A glutamate on a helix of ThiS, a thiamine biosynthesis protein from Flammeovirga, sits among hydrogen-bond donors and a lysine from the light chain of our starting antibody Fv. All structures and binding effects here come from modelling, and none has been tested by experiment.

Target sequence: MNITVNNKSVSLPSAYSIAQLLEHMNISVARGTVAVAINDEIISKDLWEKHAITENDHVTIVAPAQGG

Starting Fv: VH: QVQLVQSGAEMKKPGSSVKVSCKASGGFSPFNSIDWVRQAPGQGLEWMGGIHPFIDFIKYAEKFQGRLTITADRATNTAYMELSSLRFEDTAIYYCARNDSNLELNIRGTYWGQGTLVTVSS VL: DIVMTQSPLSLPVTPGEPASISCRSNQSLLYFSGNHKLNWYLQRPGQSPQVLIYFATNRYPGVPDRFSGSGSGTDFTLKISRVEAEDVGVYYCMQSLEDPYTFGPGTKVDIK

Co-folded model of the target and the binder:
């Protein structure tokens, strides 16, 4: 399965949910500091366990704001 | 096997900055992350932040935001941390660590660099 | 932040005898996948940490089978069935469920 994550091409070995994608990429969940969008639509954390990643999805993962 | 080789020990004055390098054998895949962990003398381990070099995703522990900058150079397979406004309590061994993603599972802290001693003193 | 505790903090052992180290978190480490995001590391004197157990129960390849992990939720245990001289060092549990990733205070295992 081929997708993009933050505009970089990624090949997944199988079908993943959002939660599985984050675990496979070694991205942990912090207190509301990670946001995920699929094809420019933000998917709430409550849906991550069951929301499937599909072929050619554009995934955006956003971290906490930078700064001092 | 993945090897992580860090830059050498540093002696620094309060208020200065230090930059530590961590060269990893092999390239970065979208599943690789590099974490920076420090250990003050006689104390435990403290996570500082991490980077996913392939997708340019960076996280910092809140304690270090504003002072810590983590970068990576995919061409040289090297990660860097830079800690500014150094204080005496920043005296520690600084480790880089990388995950193992070859098992279809992502195991944080599988490969560790040798550590870099940073001593902050007047 | 997830707080990790360990018991005991110091564990003198006799070679050939079993040893047991407890690790507790102040919240569940269970992830959506069913994995408990808890790893065990050994730091031998003068060395970098090395992974022993990942996801609470799985031995990392090459780790001797005298090491085993168990537990779920908030309570985890590392066991050494027969302690050997090379097992001396500080044992840390670490949670990787949520940043900041946090380590337990360590359990120093020493001979005698």
């Amino acid at each position: 399965m081929n997708i993009t994550v933050n505009n970089k091409s990624v090949s997944l070995p199988s079908a993943y949910s959002i939660a599985q994608l984050l675990e496979h990429m070694n991205i942990s969940v912090a207190r509301g500091t990670v946001a995920v969008a699929i094809n420019d639509e933000i998917i709430s954390k409550d849906l991550w366990e069951k929301h499937a990643i599909t072929e050619n999805d554009h995934v955006t993962i956003v971290a906490p704001a930078q700064g001092g | 096997q993945v090897q992580l080789v860090q830059s050498g020990a540093e002696m620094k004055k309060p208020g200065s900055s230090v930059k530590v390098s961590c060269k990893a054998s092999g390239g970065f895949s979208p599943f690789n992350s590099i974490d920076w962990v420090r250990q003050a003398p006689g104390q435990g381990l403290e996570w500082m932040g991490g980077i996913h070099p392939f997708i340019d995703f960076i996280k910092y522990a809140e304690k270090f935001q504003g002072r810590l900058t983590i970068t990576a150079d995919r061409a040289t397979n090297t990660a860097y941390m830079e800690l500014s406004s150094l204080r005496f309590e920043d005296t520690a061994i600084y480790y880089c660590a990388r995950n193992d993603s070859n098992l279809e599972l992502n195991i944080r802290g599988t490969y560790w660099g040798q550590g870099t001693l940073v001593t902050v003193s007047s | 932040d997830i707080v990790m505790t360990q018991s005991p903090l110091s564990l003198p052992v006799t070679p050939g005898e079993p040893a047991s180290i407890s690790c507790r978190s102040n919240q569940s480490l269970l992830y959506f996948s069913g994995n408990h995001k808890l790893n065990w590391y050994l730091q031998r004197p003068g060395q970098s940490p090395q992974v022993l157990i990942y996801f609470a129960t799985n031995r990392y390849p090459g780790v001797p089978d005298r090491f085993s992990g168990s537990g779920s939720g908030t309570d985890f245990t590392l066991k050494i069935s027969r302690v050997e001289a090379e097992d001396v060092g500080v044992y840390y549990c670490m949670q990787s469920l949520e940043d900041p990733y946090t380590f337990g205070p360590g359990t120093k295992v020493d001979i005698k």

That glutamate is E23. Target residues have no prefix, while H: and L: mark the antibody's heavy and light chains, numbered sequentially. Each round is compared with the incumbent, the best design so far.

Problem: What happens with H:P30E/H52E/E104A, a replacement in each heavy-chain CDR?

Solution: The predicted effect is negative. H:E30 still meets V10 and adds a hydrogen bond to the S11 backbone, but H:E52 rests against I27, giving up the histidine's packing and backbone hydrogen bond at M25. H:A104 loses only a glancing contact with H24. Burying a carboxylate beside hydrophobic residues may be the cost, though no replacement is isolated.

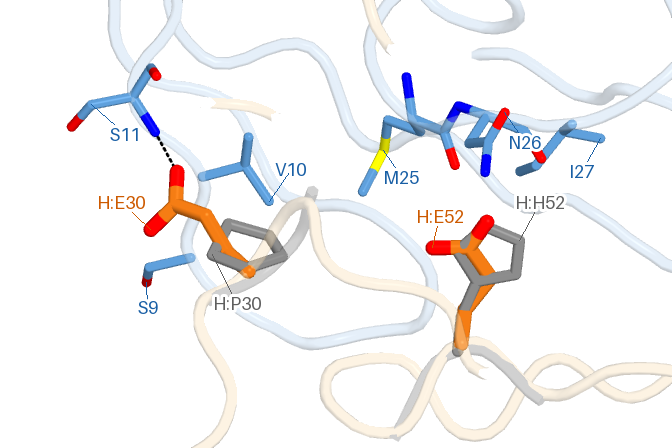
H:H52E and H:P30E near V10, S11, M25 and I27, with old side chains gray, new ones orange and target residues blue. The close-ups each come from a single predicted structure, whose polar contacts are dashed; the discussion ignores those that don't recur across predictions.

Problem: What does H:F54Y, an added hydroxyl in CDR-H2, do?

Solution: It brings a predicted gain and joins the incumbent. The tyrosine keeps the phenylalanine's packing and main-chain hydrogen bond at K8, and now also contacts S9 and bonds to its backbone. A ring with a polar tip appears to suit this strand, where backbone groups are available as partners.

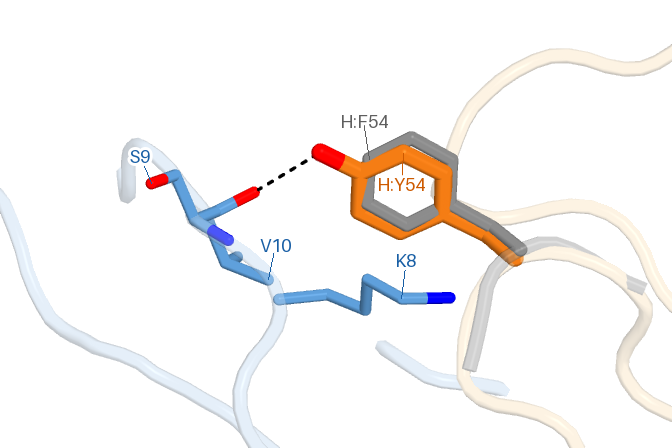
H:F54Y beside K8, S9 and V10.

Problem: How does H:F31M/F57I/N99H, spread over the heavy-chain loops, compare?

Solution: This variant is less likely to bind, by the model. H:M31 preserves contact with V10, H24 and M25, and H:H99 hydrogen-bonds to N26, which the asparagine simply lay against. However, H:I57 reaches only I61, where the ring also covered I27 and V62, and the H:D56 salt bridge to K8 disappears. Thinner hydrophobic packing plausibly contributes.

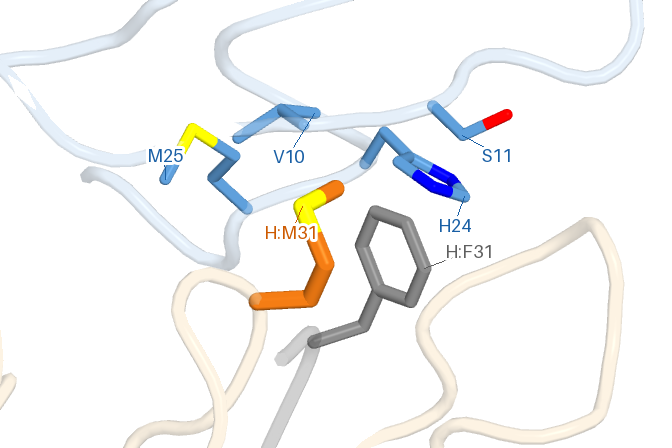
H:F31M with V10, S11, H24 and M25.

Problem: What follows from L:S33T/D99Y/Y101H, in CDR-L1 and CDR-L3?

Solution: The set is predicted to be helpful, and it is carried forward. L:T33 keeps the serine's hydrogen bond to E23 and adds packing against Q20 and E23. Where the aspartate only skimmed the target, L:Y99 lies against S28 and V34 and hydrogen-bonds to the backbones of S28 and V29. L:H101 retains the bond to S28, with less packing. A closer fit along this target loop may explain the gain, but the credit belongs to the set.

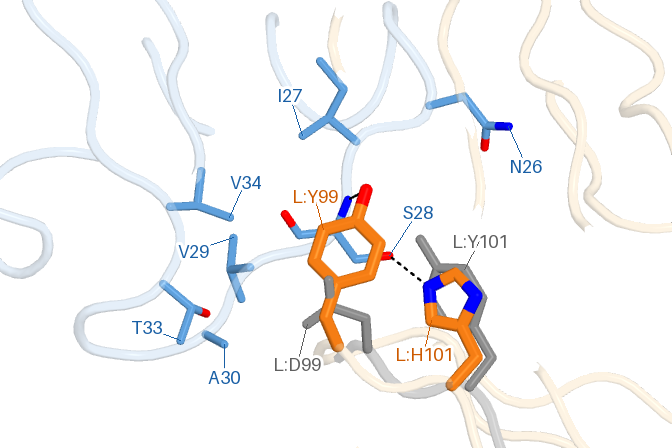
L:D99Y and L:Y101H around S28, V29 and V34.

Problem: Where does H:L103P with L:F32L, in CDR-H3 and CDR-L1, leave us?

Solution: The pair is predicted to be harmless but no better, so the incumbent stays. H:P103 trades the leucine's contact with P13 for a main-chain hydrogen bond to H24. The smaller L:L32 holds A19 and W48 but lets go of K45 and E49. New packing elsewhere, at V10 and E23, may offset the losses.

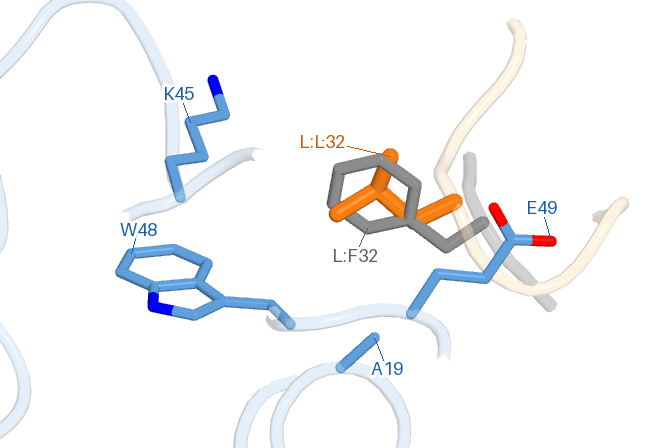
L:F32L among A19, K45, W48 and E49.

Problem: What about H:I55A/F57Q in CDR-H2, together with L:S96Q in CDR-L3?

Solution: The predicted loss is large, and the model finds no reliable binding arrangement. In the incumbent, H:I55 covers V5, N6 and M25, H:F57 covers I27, I61, V62 and A63, and the L:S96 main chain bonds to S28. A short alanine and a polar glutamine would probably leave that mostly hydrophobic surface poorly covered.

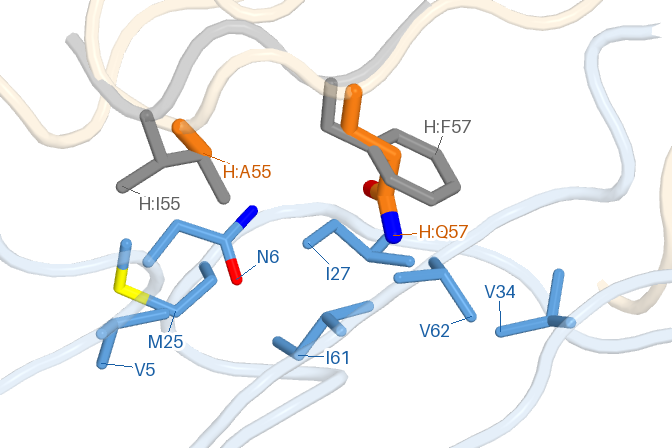
H:F57Q and H:I55A, laid onto the earlier pose, near V5, M25, I27 and I61.

Problem: What does H:N32V, in CDR-H1, do by itself?

Solution: Its predicted effect is strongly negative, with no dependable placement of the antibody. The asparagine has no lasting contact with the target, so contacts do not explain this. An effect on the loop's own shape is one possibility.

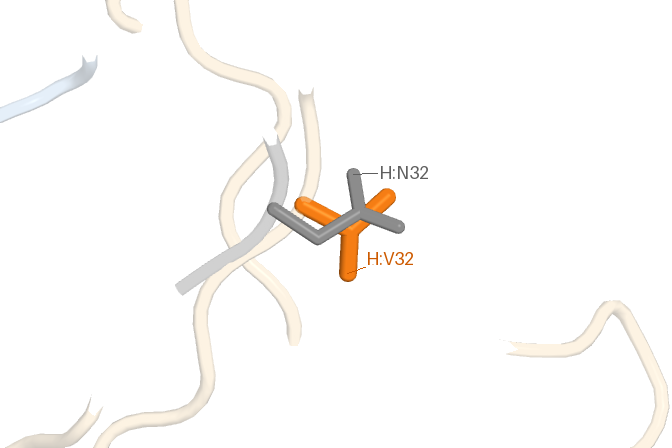
H:N32V laid onto the earlier pose, with no target residue close enough to draw.

Problem: How does H:P30E/H52N, in CDR-H1 and CDR-H2, fare?

Solution: The predicted effect is neutral, and neither is adopted. Like the proline, H:E30 only grazes the target. H:N52 loses the histidine's packing and hydrogen bond at M25, while H:L103 gains a main-chain bond to Y16. Set beside the first round, this suggests that the glutamate at H:30 is tolerable and that the trouble there lay with H:E52 or H:A104, although the incumbent has since changed.

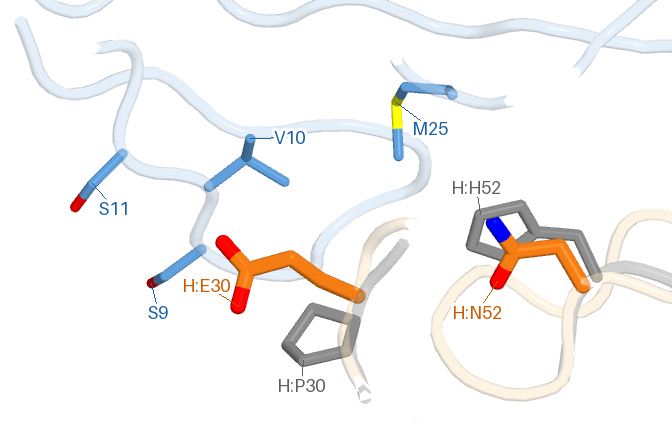
H:P30E and H:H52N near S9, V10, S11 and M25.

Problem: What comes of pairing H:F57I in CDR-H2 with L:L97M in CDR-L3?

Solution: The variant is far less likely to bind, by the model, which cannot place it with confidence. L:L97 bonds to V29 through its main chain, as methionine could too. Suspicion therefore leans toward H:I57, which may be too short to span I27 through A63 as the ring does, but the pair is not separated.

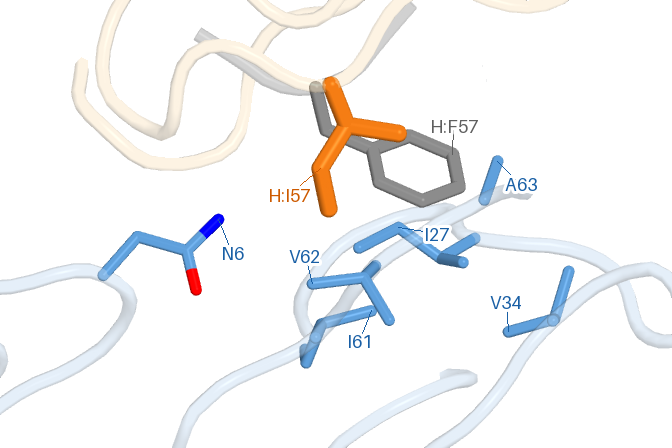
H:F57I, laid onto the earlier pose, facing I27, I61, V62 and A63.

Problem: What is the effect of H:P30G/S33L, both in CDR-H1?

Solution: Together they are predicted to be very harmful, leaving the binding geometry uncertain. H:P30 merely brushes M25, but glycine could loosen its loop. H:S33 hydrogen-bonds to N26, which the bulkier leucine side chain cannot do. Either could be responsible.

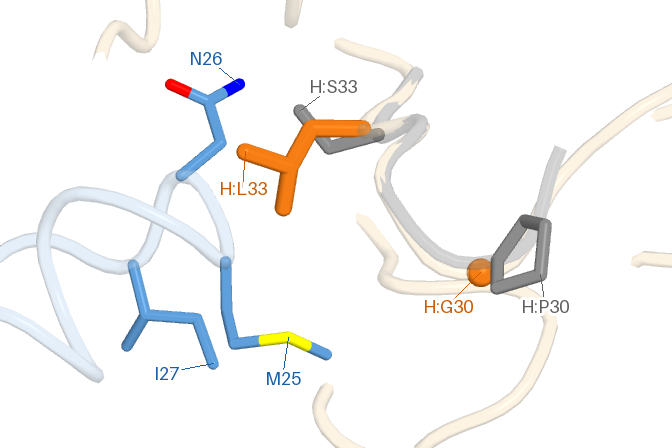
H:P30G and H:S33L, laid onto the earlier pose, near M25, N26 and I27.

Problem: How does the model treat H:I55L/F57Y/N106S, in CDR-H2 and CDR-H3?

Solution: It predicts a large loss and offers no trustworthy complex. Leucine alters the branching against V5 and M25, and tyrosine brings a hydroxyl to the hydrophobic patch around I61. Serine may be too short to copy the bonds from H:N106 to the E23 and H24 backbones. Conservative replacements can apparently add up to a serious mismatch.

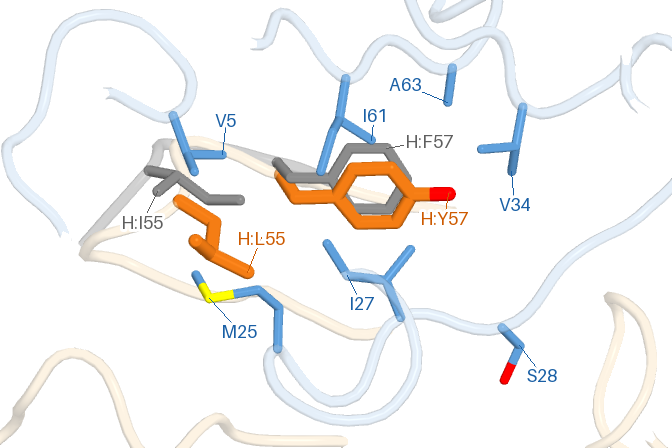
H:F57Y and H:I55L, laid onto the earlier pose, near V5, M25, I27 and I61.

Problem: What do H:N99H in CDR-H3 and L:Y60A in CDR-L2 do together?

Solution: The predicted effect is positive, and both enter the incumbent. H:H99 exchanges the asparagine's packing against N26 for a main-chain hydrogen bond to it. H:F31 also bonds to N26, while H:R108 and H:N106 lose bonds to the target backbone. Position L:60 makes no persistent contact before or after. Reorganization around N26 may help, but an indirect contribution from the alanine is possible.

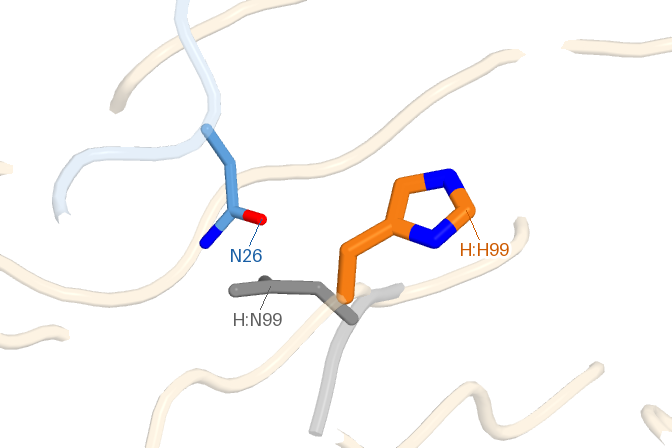
H:N99H beside N26.

Problem: What happens when H:N32V/H52N/L103P are combined across the heavy-chain CDRs?

Solution: The variant is more likely to bind, by the model, and becomes the incumbent. H:V32, like the asparagine, just skims N26. H:N52 keeps the bond to the M25 backbone but sheds packing against M25 and I27, and H:P103 meets P13, Y16 and H24 as leucine did. Neighbors add contacts, H:S33 with N26 and H:E104 with P13, hinting at a better-seated set of loops. Since H:N32V alone gave a large predicted loss, its effect seems to depend on its surroundings.

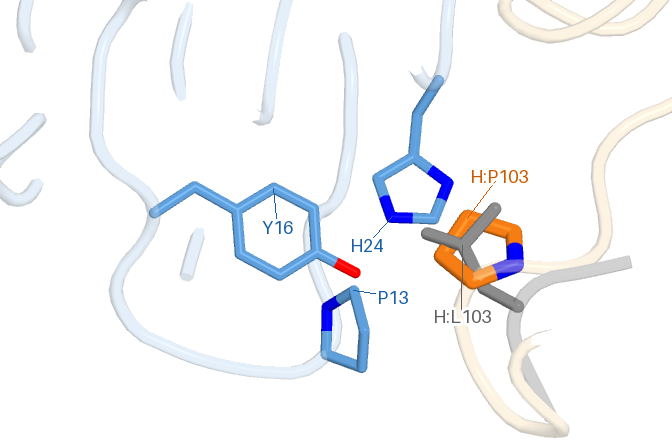
H:L103P against P13, Y16 and H24.

Problem: What does L:T33Y, a larger side chain in CDR-L1, bring?

Solution: It brings a predicted loss. The tyrosine keeps A19 and Q20 and forms hydrogen bonds with S17 and E49, but abandons the threonine's packing and bond at E23. H:R108 gains a salt bridge to E23 while losing bonds to its backbone and to N26. A small hydroxyl residue that can reach E23 seems to fit better than a long one that finds other partners.

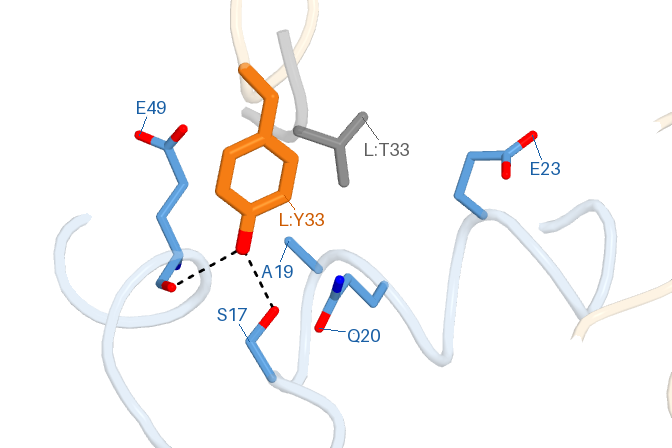
L:T33Y among S17, A19, Q20, E23 and E49.

Problem: What results from H:N52F/Y54G in CDR-H2 with L:Y99V in CDR-L3?

Solution: The predicted effect is sharply negative. H:F52 leans on N26 and I27 but loses the bond to M25. H:G54 gives up the tyrosine's hold on K8 through V10, and L:V99 scarcely reaches S28 and no longer meets V34. Removing both tyrosines probably costs more than the new ring returns.

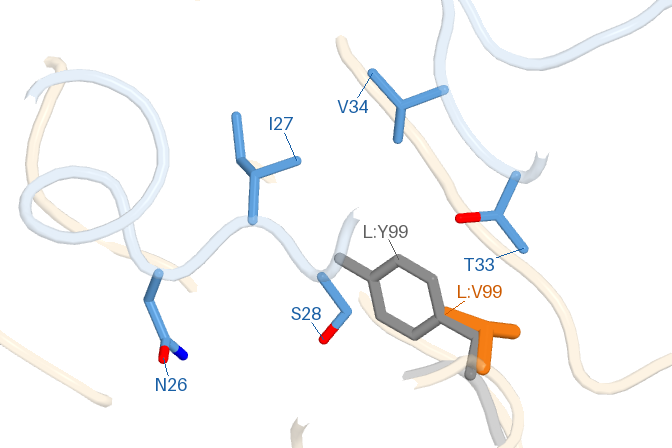
L:Y99V near S28, T33 and V34.

Problem: How does H:Y54Q/F57Y, within CDR-H2, compare?

Solution: It is predicted to be harmful, and the incumbent stands. H:Q54 only grazes K8, losing the packing and hydrogen bonds along the strand. H:Y57 keeps I27, I61 and A63 but drops V62. The missing ring at H:54 looks the likelier cause, though the added hydroxyl at H:57 is not cleared.

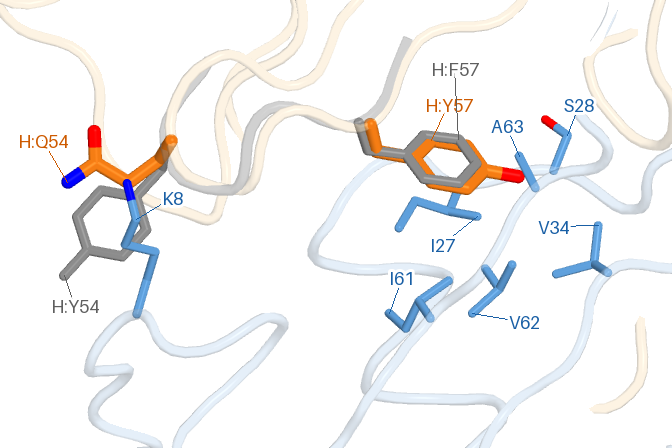
H:F57Y and H:Y54Q near K8, I27, I61, V62 and A63.

The best design carries H:N32V/H52N/F54Y/N99H/L103P and L:S33T/Y60A/D99Y/Y101H. It is far more likely to bind than the starting Fv, by the model, and its interface is predicted with confidence.

Final Fv: VH: QVQLVQSGAEMKKPGSSVKVSCKASGGFSPFVSIDWVRQAPGQGLEWMGGINPYIDFIKYAEKFQGRLTITADRATNTAYMELSSLRFEDTAIYYCARHDSNPELNIRGTYWGQGTLVTVSS VL: DIVMTQSPLSLPVTPGEPASISCRSNQSLLYFTGNHKLNWYLQRPGQSPQVLIYFATNRAPGVPDRFSGSGSGTDFTLKISRVEAEDVGVYYCMQSLEYPHTFGPGTKVDIK

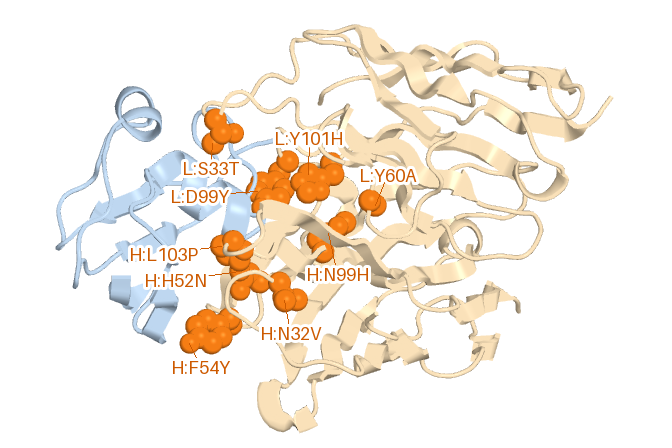
The whole final complex, with the target pale blue, the binder pale orange and side chains that differ from the start as orange spheres.

What does this target want? The predictions favor hydrophobic side chains at H:F31, H:I55 and H:F57, covering the surface formed by V5, V10, M25, I27 and I61. They favor tyrosine at H:54 along K8 through V10, the one gain traced to a single replacement, with H:D56 pairing with K8. Tyrosine at L:99 suits the loop from S28 to V34. E23 is best served by a small hydroxyl residue at L:33 alongside L:N35 and L:K37, and the M25 backbone by a neutral donor at H:52.

The predictions discourage a bulky ring at L:33 and valine at H:32 without its accompanying changes. On evidence from combined replacements, they also discourage shrinking either tyrosine, replacing H:I55 or H:F57, and putting leucine at H:33 beside N26.